# Fitting a nanobody to a bacterial nucleotidyltransferase

How does a binder cover exposed hydrocarbon without smothering the charges beside it? This site on a bacterial nucleotidyltransferase sets leucines next to aspartates and a glutamate. Nonpolar side chains benefit from burial, while carboxylates give up water reluctantly unless they find a polar partner.

Target sequence: MERIPVDRLVEICRAHGTKSVALFGSVVRGDAGPDSDIDVLVEFGRPVGLLALVRLERELSEAMGRDVDLLTSDAISPHLRDEILRSRQVVYEATG

Starting nanobody: QVQLQESGGGLVQAGGSLRLSCAASGYTDYISIMGWYRQAPGKEREFVAAILYNGNTGYADSVKGRFTISRDNAKNTVYLQMNSLKPEDTAVYYCAAGLSPRRLGKYWGQGTQVTVSS

Computed backbone of the complex, before any changes:
Amino acid sequence: MERIPVDRLVEICRAHGTKSVALFGSVVRGDAGPDSDIDVLVEFGRPVGLLALVRLERELSEAMGRDVDLLTSDAISPHLRDEILRSRQVVYEATG
Amino acid sequence: QVQLQESGGGLVQAGGSLRLSCAASGYTDYISIMGWYRQAPGKEREFVAAILYNGNTGYADSVKGRFTISRDNAKNTVYLQMNSLKPEDTAVYYCAAGLSPRRLGKYWGQGTQVTVSS
Repeated sequence: MERIPVDRLVEICRAHGTKSVALFGSVVRGDAGPDSDIDVLVEFGRPVGLLALVRLERELSEAMGRDVDLLTSDAISPHLRDEILRSRQVVYEATG
Repeated sequence: QVQLQESGGGLVQAGGSLRLSCAASGYTDYISIMGWYRQAPGKEREFVAAILYNGNTGYADSVKGRFTISRDNAKNTVYLQMNSLKPEDTAVYYCAAGLSPRRLGKYWGQGTQVTVSS
């Protein structure tokens, strides 16, 4: 099974001004295959527009060689947000 | 399963305005992004505008300054206010929705016709 290159994923996210990065979905549950989508939750240090989110999502997908679904917690419904926050694996969080 | 229902299309003179609505129903917890595409006869479906649950928006260059997308999260409804309409805006307008920007278009409405006469 191929592993997700978490260090590279975090590096790219940090270059785009994120203050936290988490994984969720099948990757965290341990039932992901080599072609499974990578579900990523990020928080930015300041508000970003839709185009900035699209650019990061595309760059992550290219770097991972797999499709990446990129979300921020405030861009999803509260019910789904609560579910994701309970199950996520944080892989990067800024201290300040 | 998600259903998208558009309304508000019609015939309008150039320079006029229309407001499209699209209500999502069913399992909407996984809807983060909603938006609009359009397809004119003989052309490919093209992106018009999208909006995230948090209100962040994006627009195609051809509609910037004339169209405004908005949403009412309590109603799971997205709106497209179309001003200064031109004949080249004539198309079937499709509501789209999904979990993430890459998945905008996981769900589609059936389309509503907008016709702009000169």

All structures and binding effects here are computed, and none has been tested by experiment. Numbering runs sequentially along each chain and follows no antibody scheme. Swaps are always in the nanobody, and each design is compared with the template, the best sequence so far.

## CDR1 and CDR2 at the hydrophobic patch

What does I33L/A50V do to the starting nanobody?

Computed binding goes down. I33 in CDR1 rests against target L50, whereas leucine keeps no steady contact. Position 50 in CDR2 only grazes that same target residue, as alanine or valine. Isoleucine's branching may suit this spot, though the swaps are not separated.

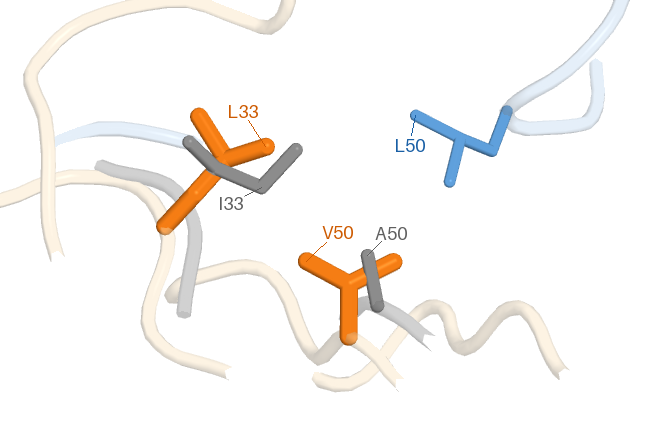
I33L and A50V near target L50, with old side chains gray, new ones orange and target residues blue. Only one of the repeated predictions is pictured each time, with dashes for its possible hydrogen bonds; a bond that most other predictions lack is treated as absent in the text.

How does L52M/N54I/R103N fare?

It is expected to be a much weaker binder, and its placement is uncertain. In the template's CDR2, L52 lies against target L50 and A75, and N54 hydrogen-bonds to target D74. R103 in CDR3 forms salt bridges with target D37 and D69. Isoleucine cannot supply that hydrogen bond, nor asparagine that charge.

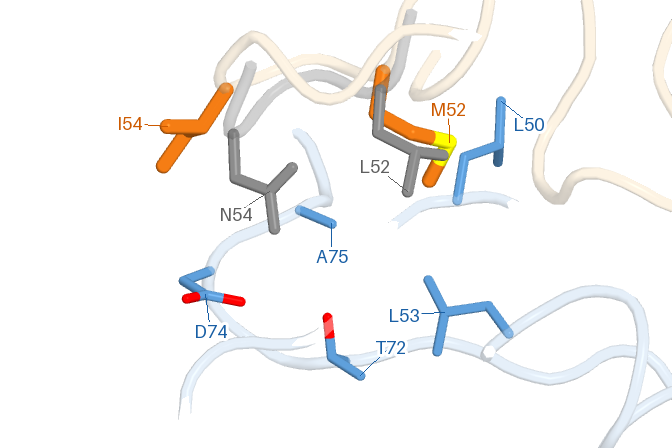
L52M and N54I near target L50, D74 and A75.

## CDR3, the acidic patch and the flanks

What happens with G58N/P101A/R103S?

Computed binding stays about level, and the template is kept. In CDR3, A101 loses proline's close fit against target L53, V54 and E57, and S103 gives up the salt bridges. Meanwhile, N58 in CDR2 settles against target L50, and binder S100 gains a hydrogen bond to target E57. Gains may offset losses, but a charge at 103 appears dispensable in this combination.

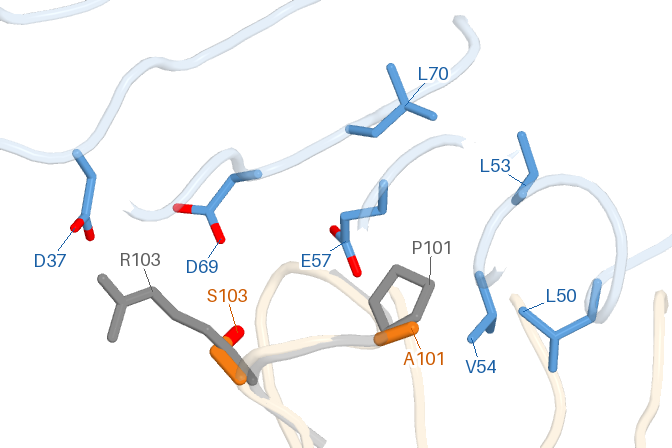
P101A and R103S near target D37, L53, V54, E57 and D69.

And with I33P/S100L/R102N?

These swaps are predicted to diminish binding sharply, leaving no reliable pose. The template's S100 hydrogen-bonds to target D69, which leucine cannot do, and R102 pairs with target D37, D67 and D69. Proline at 33 may also distort CDR1 near target L50.

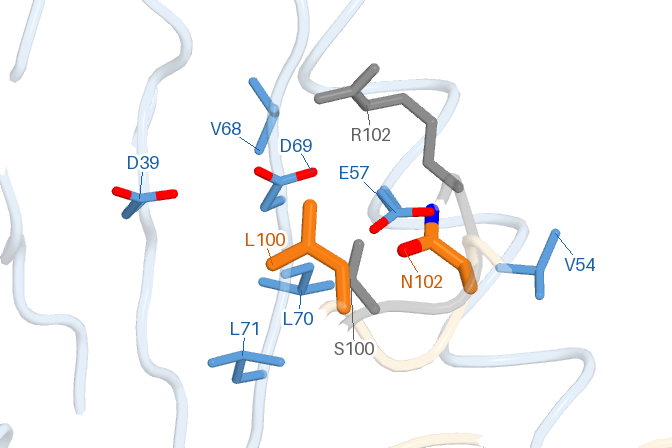
S100L and R102N near target E57 and D69, overlaid on the template's pose.

What is the effect of Y30K/G58Y?

Computed binding goes far down, and the model cannot place the nanobody with confidence. Y30 in CDR1 covers target L80, a job less suited to a flexible, charged lysine. G58 sits at the fringe of target L50, where a tyrosine ring may not fit.

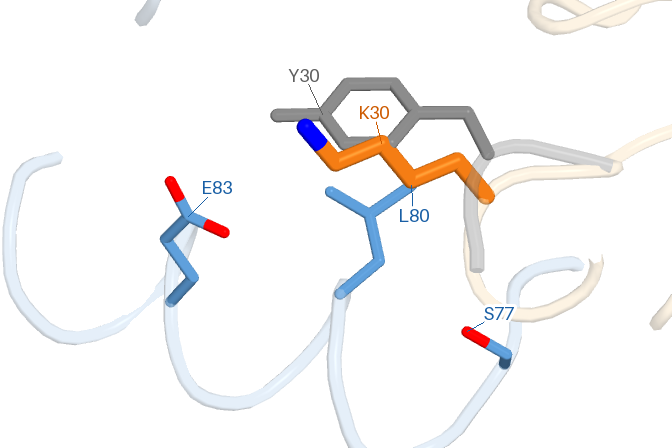
Y30K near target S77, L80 and E83, overlaid on the template's pose.

What does R102L/R103K do at the CDR3 tip?

It is predicted to boost binding, and this design becomes the template. L102 drops arginine's salt bridges, but keeps the backbone hydrogen bond to target E57 and lies against target E57 and D67. K103 pairs with target D37, D67 and D69, while binder S100 adds a hydrogen bond to target E57. One positive side chain may be enough for this acidic cluster, leaving its neighbor to provide nonpolar cover.

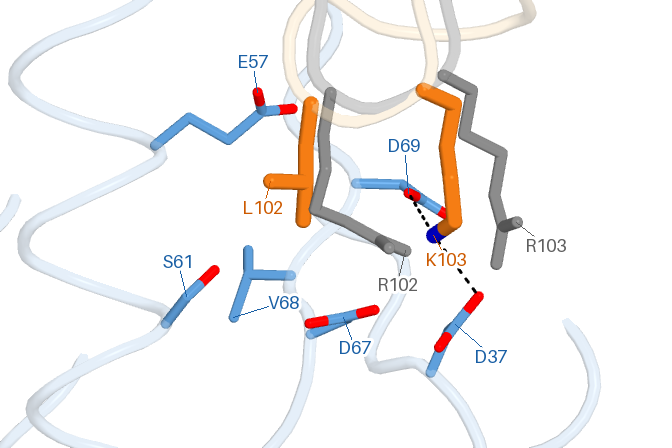
R102L and R103K near target D37, E57, D67 and D69.

Where does D29Q/S100T/P101H lead?

The design is expected to be a far weaker binder. Q29 preserves the CDR1 contacts with target S77 and H79, but CDR3 shifts. T100 trades serine's hydrogen bonds to target E57 and D69 for contact with target L80, and H101 leaves the target's L53 helix for D69. Binder L99 and L102 also lose interactions, suggesting that the loop has little room for extra bulk at 100 and 101.

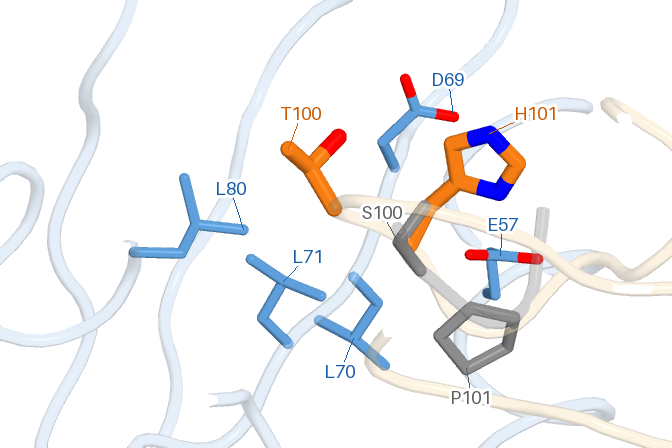
S100T and P101H near target E57, D69 and L80, with the old binder overlaid on the new pose.

## The CDR2 edge and the middle of the interface

How does N56F/G58W play out in CDR2?

Computed binding goes down steeply, with no dependable pose. The template's N56 hydrogen-bonds to the backbone of target V48. Phenylalanine has no group to replace that bond, and tryptophan adds great bulk where glycine had no side chain.

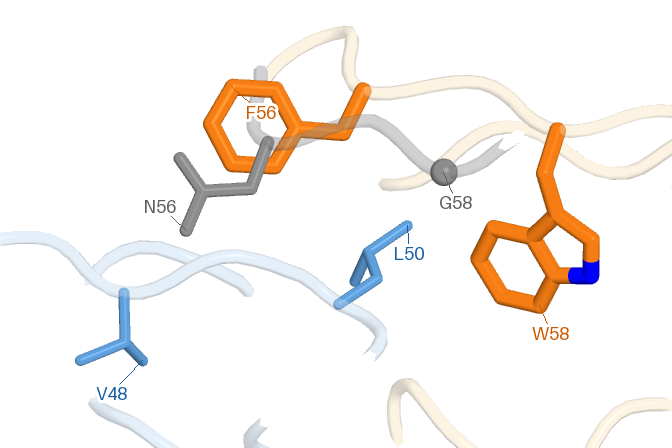
N56F and G58W near target V48 and L50.

What about D29F/G58K/P101A?

This set is predicted to diminish binding greatly. F29 keeps the old contacts, and K58 reaches target L50. A101 retains target L53 but loses V54 and E57, while binder L99 lets go of target L71 and binder S100 loses its bond to target D69. P101A also appears in the earlier design with level binding, so its effect may depend on the surrounding residues.

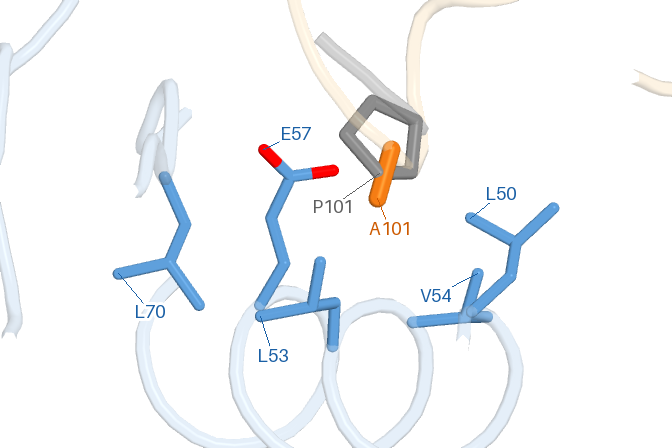
P101A near target L50, L53, V54 and E57.

What comes of S32D/N56P/T57G?

Computed binding goes a long way down. D32 in CDR1 exchanges serine's hydrogen bond to the backbone of target A75 for one to the backbone of target S77. P56 touches target G49 but cannot bond to target V48, and G57 stays peripheral. New backbone bonds form around target D74 and A75, yet apparently do not compensate for lost ones, including that between binder N54 and the side chain of target D74.

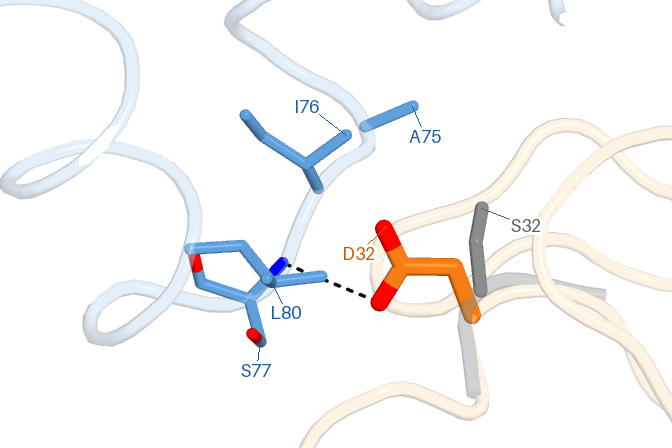
S32D near target A75, I76 and S77.

How does the nanobody respond to N54S/L99F/P101K?

A much weaker binder is expected, and its position is unresolved. Serine may be too short to reach target D74 as N54 does, and lysine replaces a rigid proline fitted against the target's L53 helix. Phenylalanine enlarges the CDR3 side chain facing target L71, but its own effect cannot be read here.

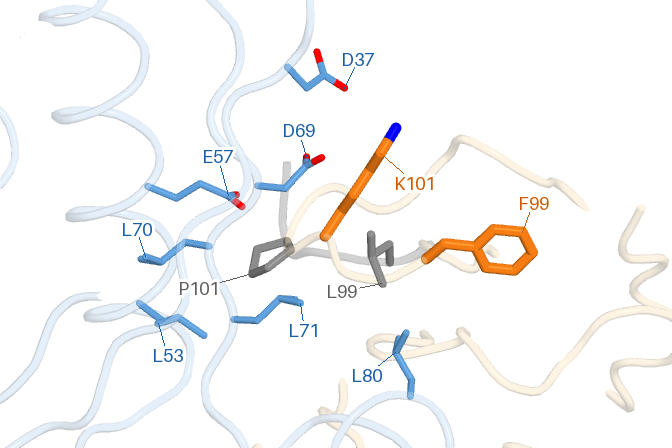
L99F and P101K near target L53, E57 and L71, overlaid on the template's pose.

What follows from S32Y/L52W/S100G?

Computed binding goes down heavily, and no trustworthy pose emerges. Large rings replace binder S32 and L52, both close to target A75, and may crowd it. Glycine at 100 removes the hydroxyl that serves target E57 and D69.

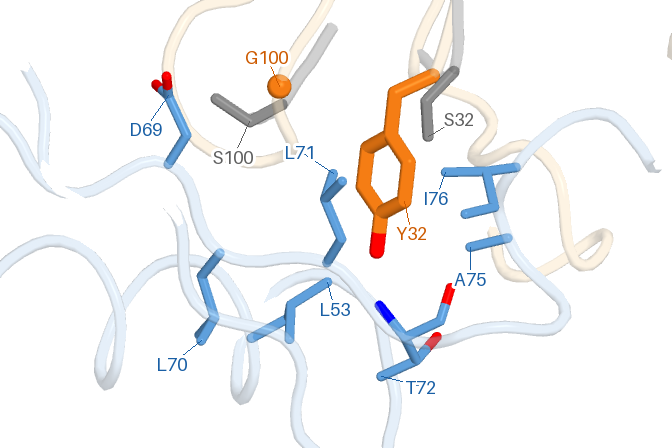
S32Y and S100G near target D69, A75 and I76, overlaid on the template's pose.

## The CDR3 loop and the rim

What does Y30M/N56Q/K103Y change?

It is predicted to diminish binding substantially. M30 only brushes target L80, while Q56 preserves the bond to the backbone of target V48. Y103 hydrogen-bonds to target D67 and touches D69, but forms no salt bridges. With leucine at 102, the tip now lacks any positive charge, which may matter along with the lost ring at 30.

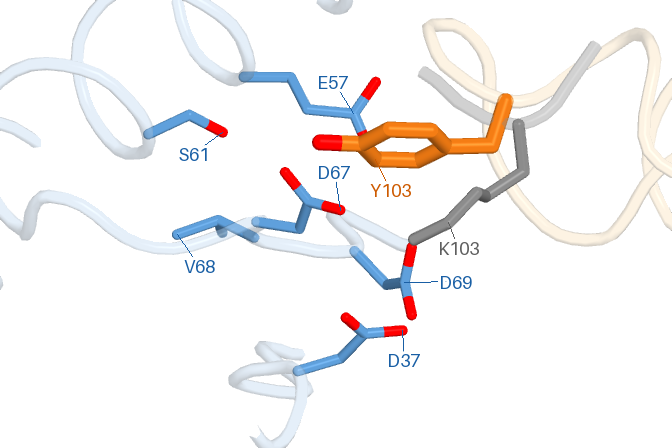
K103Y near target D37, D67 and D69.

How does Y53K/S100G/L102I compare?

Computed binding goes far down, and the pose is in doubt. The template's Y53 in CDR2 spreads across target A75, I76, S77 and P78, a broad contact that lysine is unlikely to reproduce. The hydroxyl at 100 is again missing, and isoleucine branches closer to the backbone that bonds to target E57.

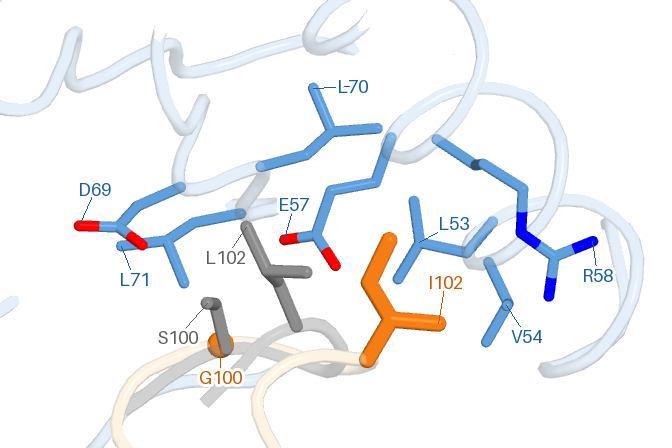
S100G and L102I near target E57 and D69, overlaid on the template's pose.

What is the result of G58R/L102F?

The design is expected to be a considerably weaker binder, with no credible placement. Arginine puts a long, charged chain near target L50, and phenylalanine enlarges the residue lying against target E57 and D67. Crowding at either spot is plausible.

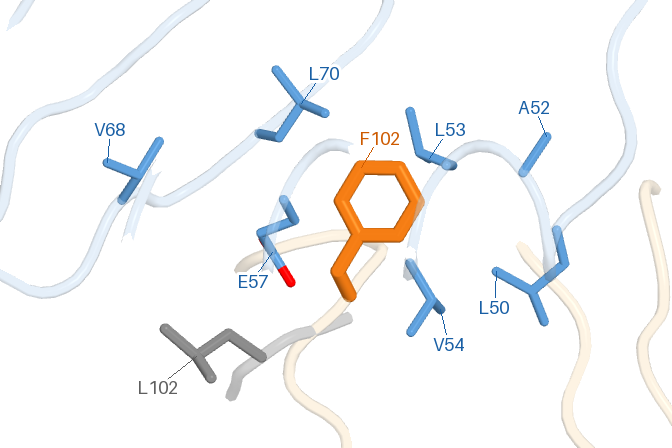
L102F near target L53, V54 and E57, overlaid on the template's pose.

And L52I/L102S?

Computed binding goes down. I52 touches target L50 and A75 just as leucine does. S102 keeps the backbone bond to target E57 and adds one through its hydroxyl, but loses leucine's close contact with target E57 and D67. That surface coverage may be worth more than an exposed hydrogen bond.

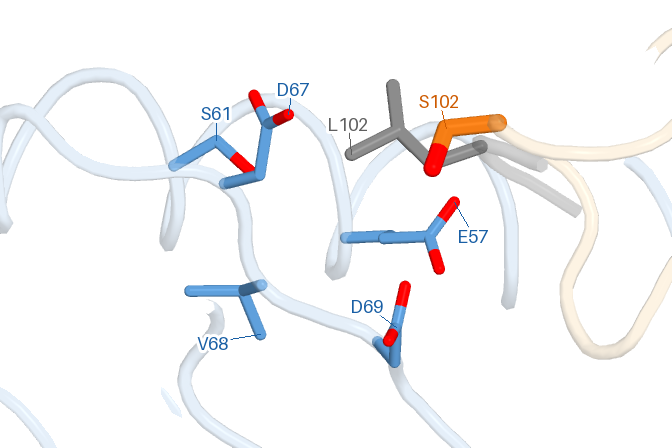
L102S near target E57, D67 and D69.

What does D29S/L99E bring?

The pair is predicted to diminish binding. S29 keeps the backbone bond to target S77 but no longer lies against target H79. E99 makes only glancing contact with target L71, and its negative charge is probably ill suited to a nonpolar patch close to target D69.

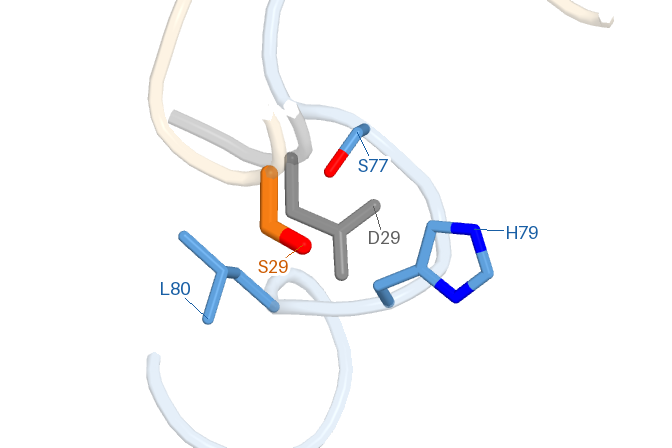
D29S near target S77, H79 and L80.

What happens with D29S/T57R/L99F?

Computed binding goes up, making this the new template. F99 keeps contact with target L71 and extends to target F24 and D69. S29 again loses target H79, and R57 remains marginal, though its neighbor N56 gains a bond to the backbone of target L50 and closes against target G49 and L50. Binder S32 loses its bond to target A75. The ring's wider reach is a plausible contributor, but no design isolates it.

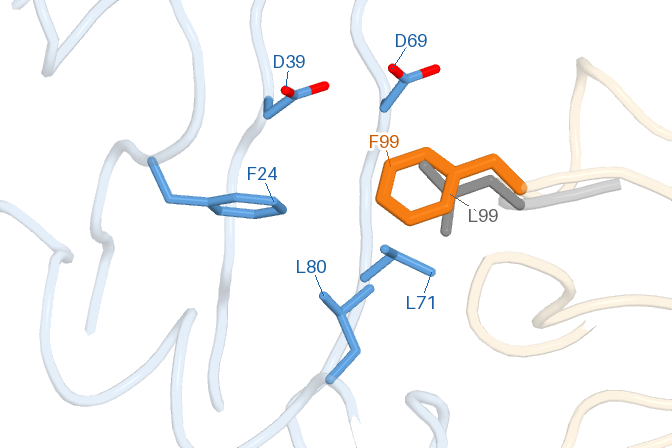
L99F near target F24, D69 and L71.

## The whole interface

The best design overall carries D29S/T57R/L99F/R102L/R103K and is expected to be a far stronger binder than the starting nanobody, with a confidently modeled interface.

Final nanobody: QVQLQESGGGLVQAGGSLRLSCAASGYTSYISIMGWYRQAPGKEREFVAAILYNGNRGYADSVKGRFTISRDNAKNTVYLQMNSLKPEDTAVYYCAAGFSPLKLGKYWGQGTQVTVSS

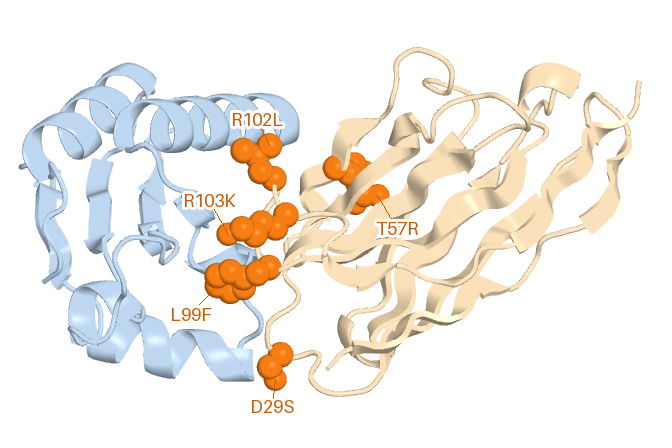
The final complex, with the target pale blue, the binder pale orange and side chains that differ from the start shown as orange spheres.

What does this target want from a binder?

The predictions favor nonpolar cover for its leucines: binder I33 and L52 at target L50, Y30 at target L80, compact P101 at target L53, and a hydrophobic residue at 99 over target L71, phenylalanine in the best design. Binder Y53 supplies a broad ring along target A75 to P78.

At the polar positions, they favor amides at binder 54 and 56, facing target D74 and the backbone near target V48, and a small serine at 100 between target E57 and D69. The preferred CDR3 tip combines leucine at 102 with lysine at 103 against the aspartates. Position 29 bonds through its backbone, which it does with varied side chains.

The predictions disfavor large residues at binder 58, extra bulk at 100 and 101, a negative charge at 99, and a tip without positive charge. Because every design combines swaps, these preferences for individual positions remain inferences.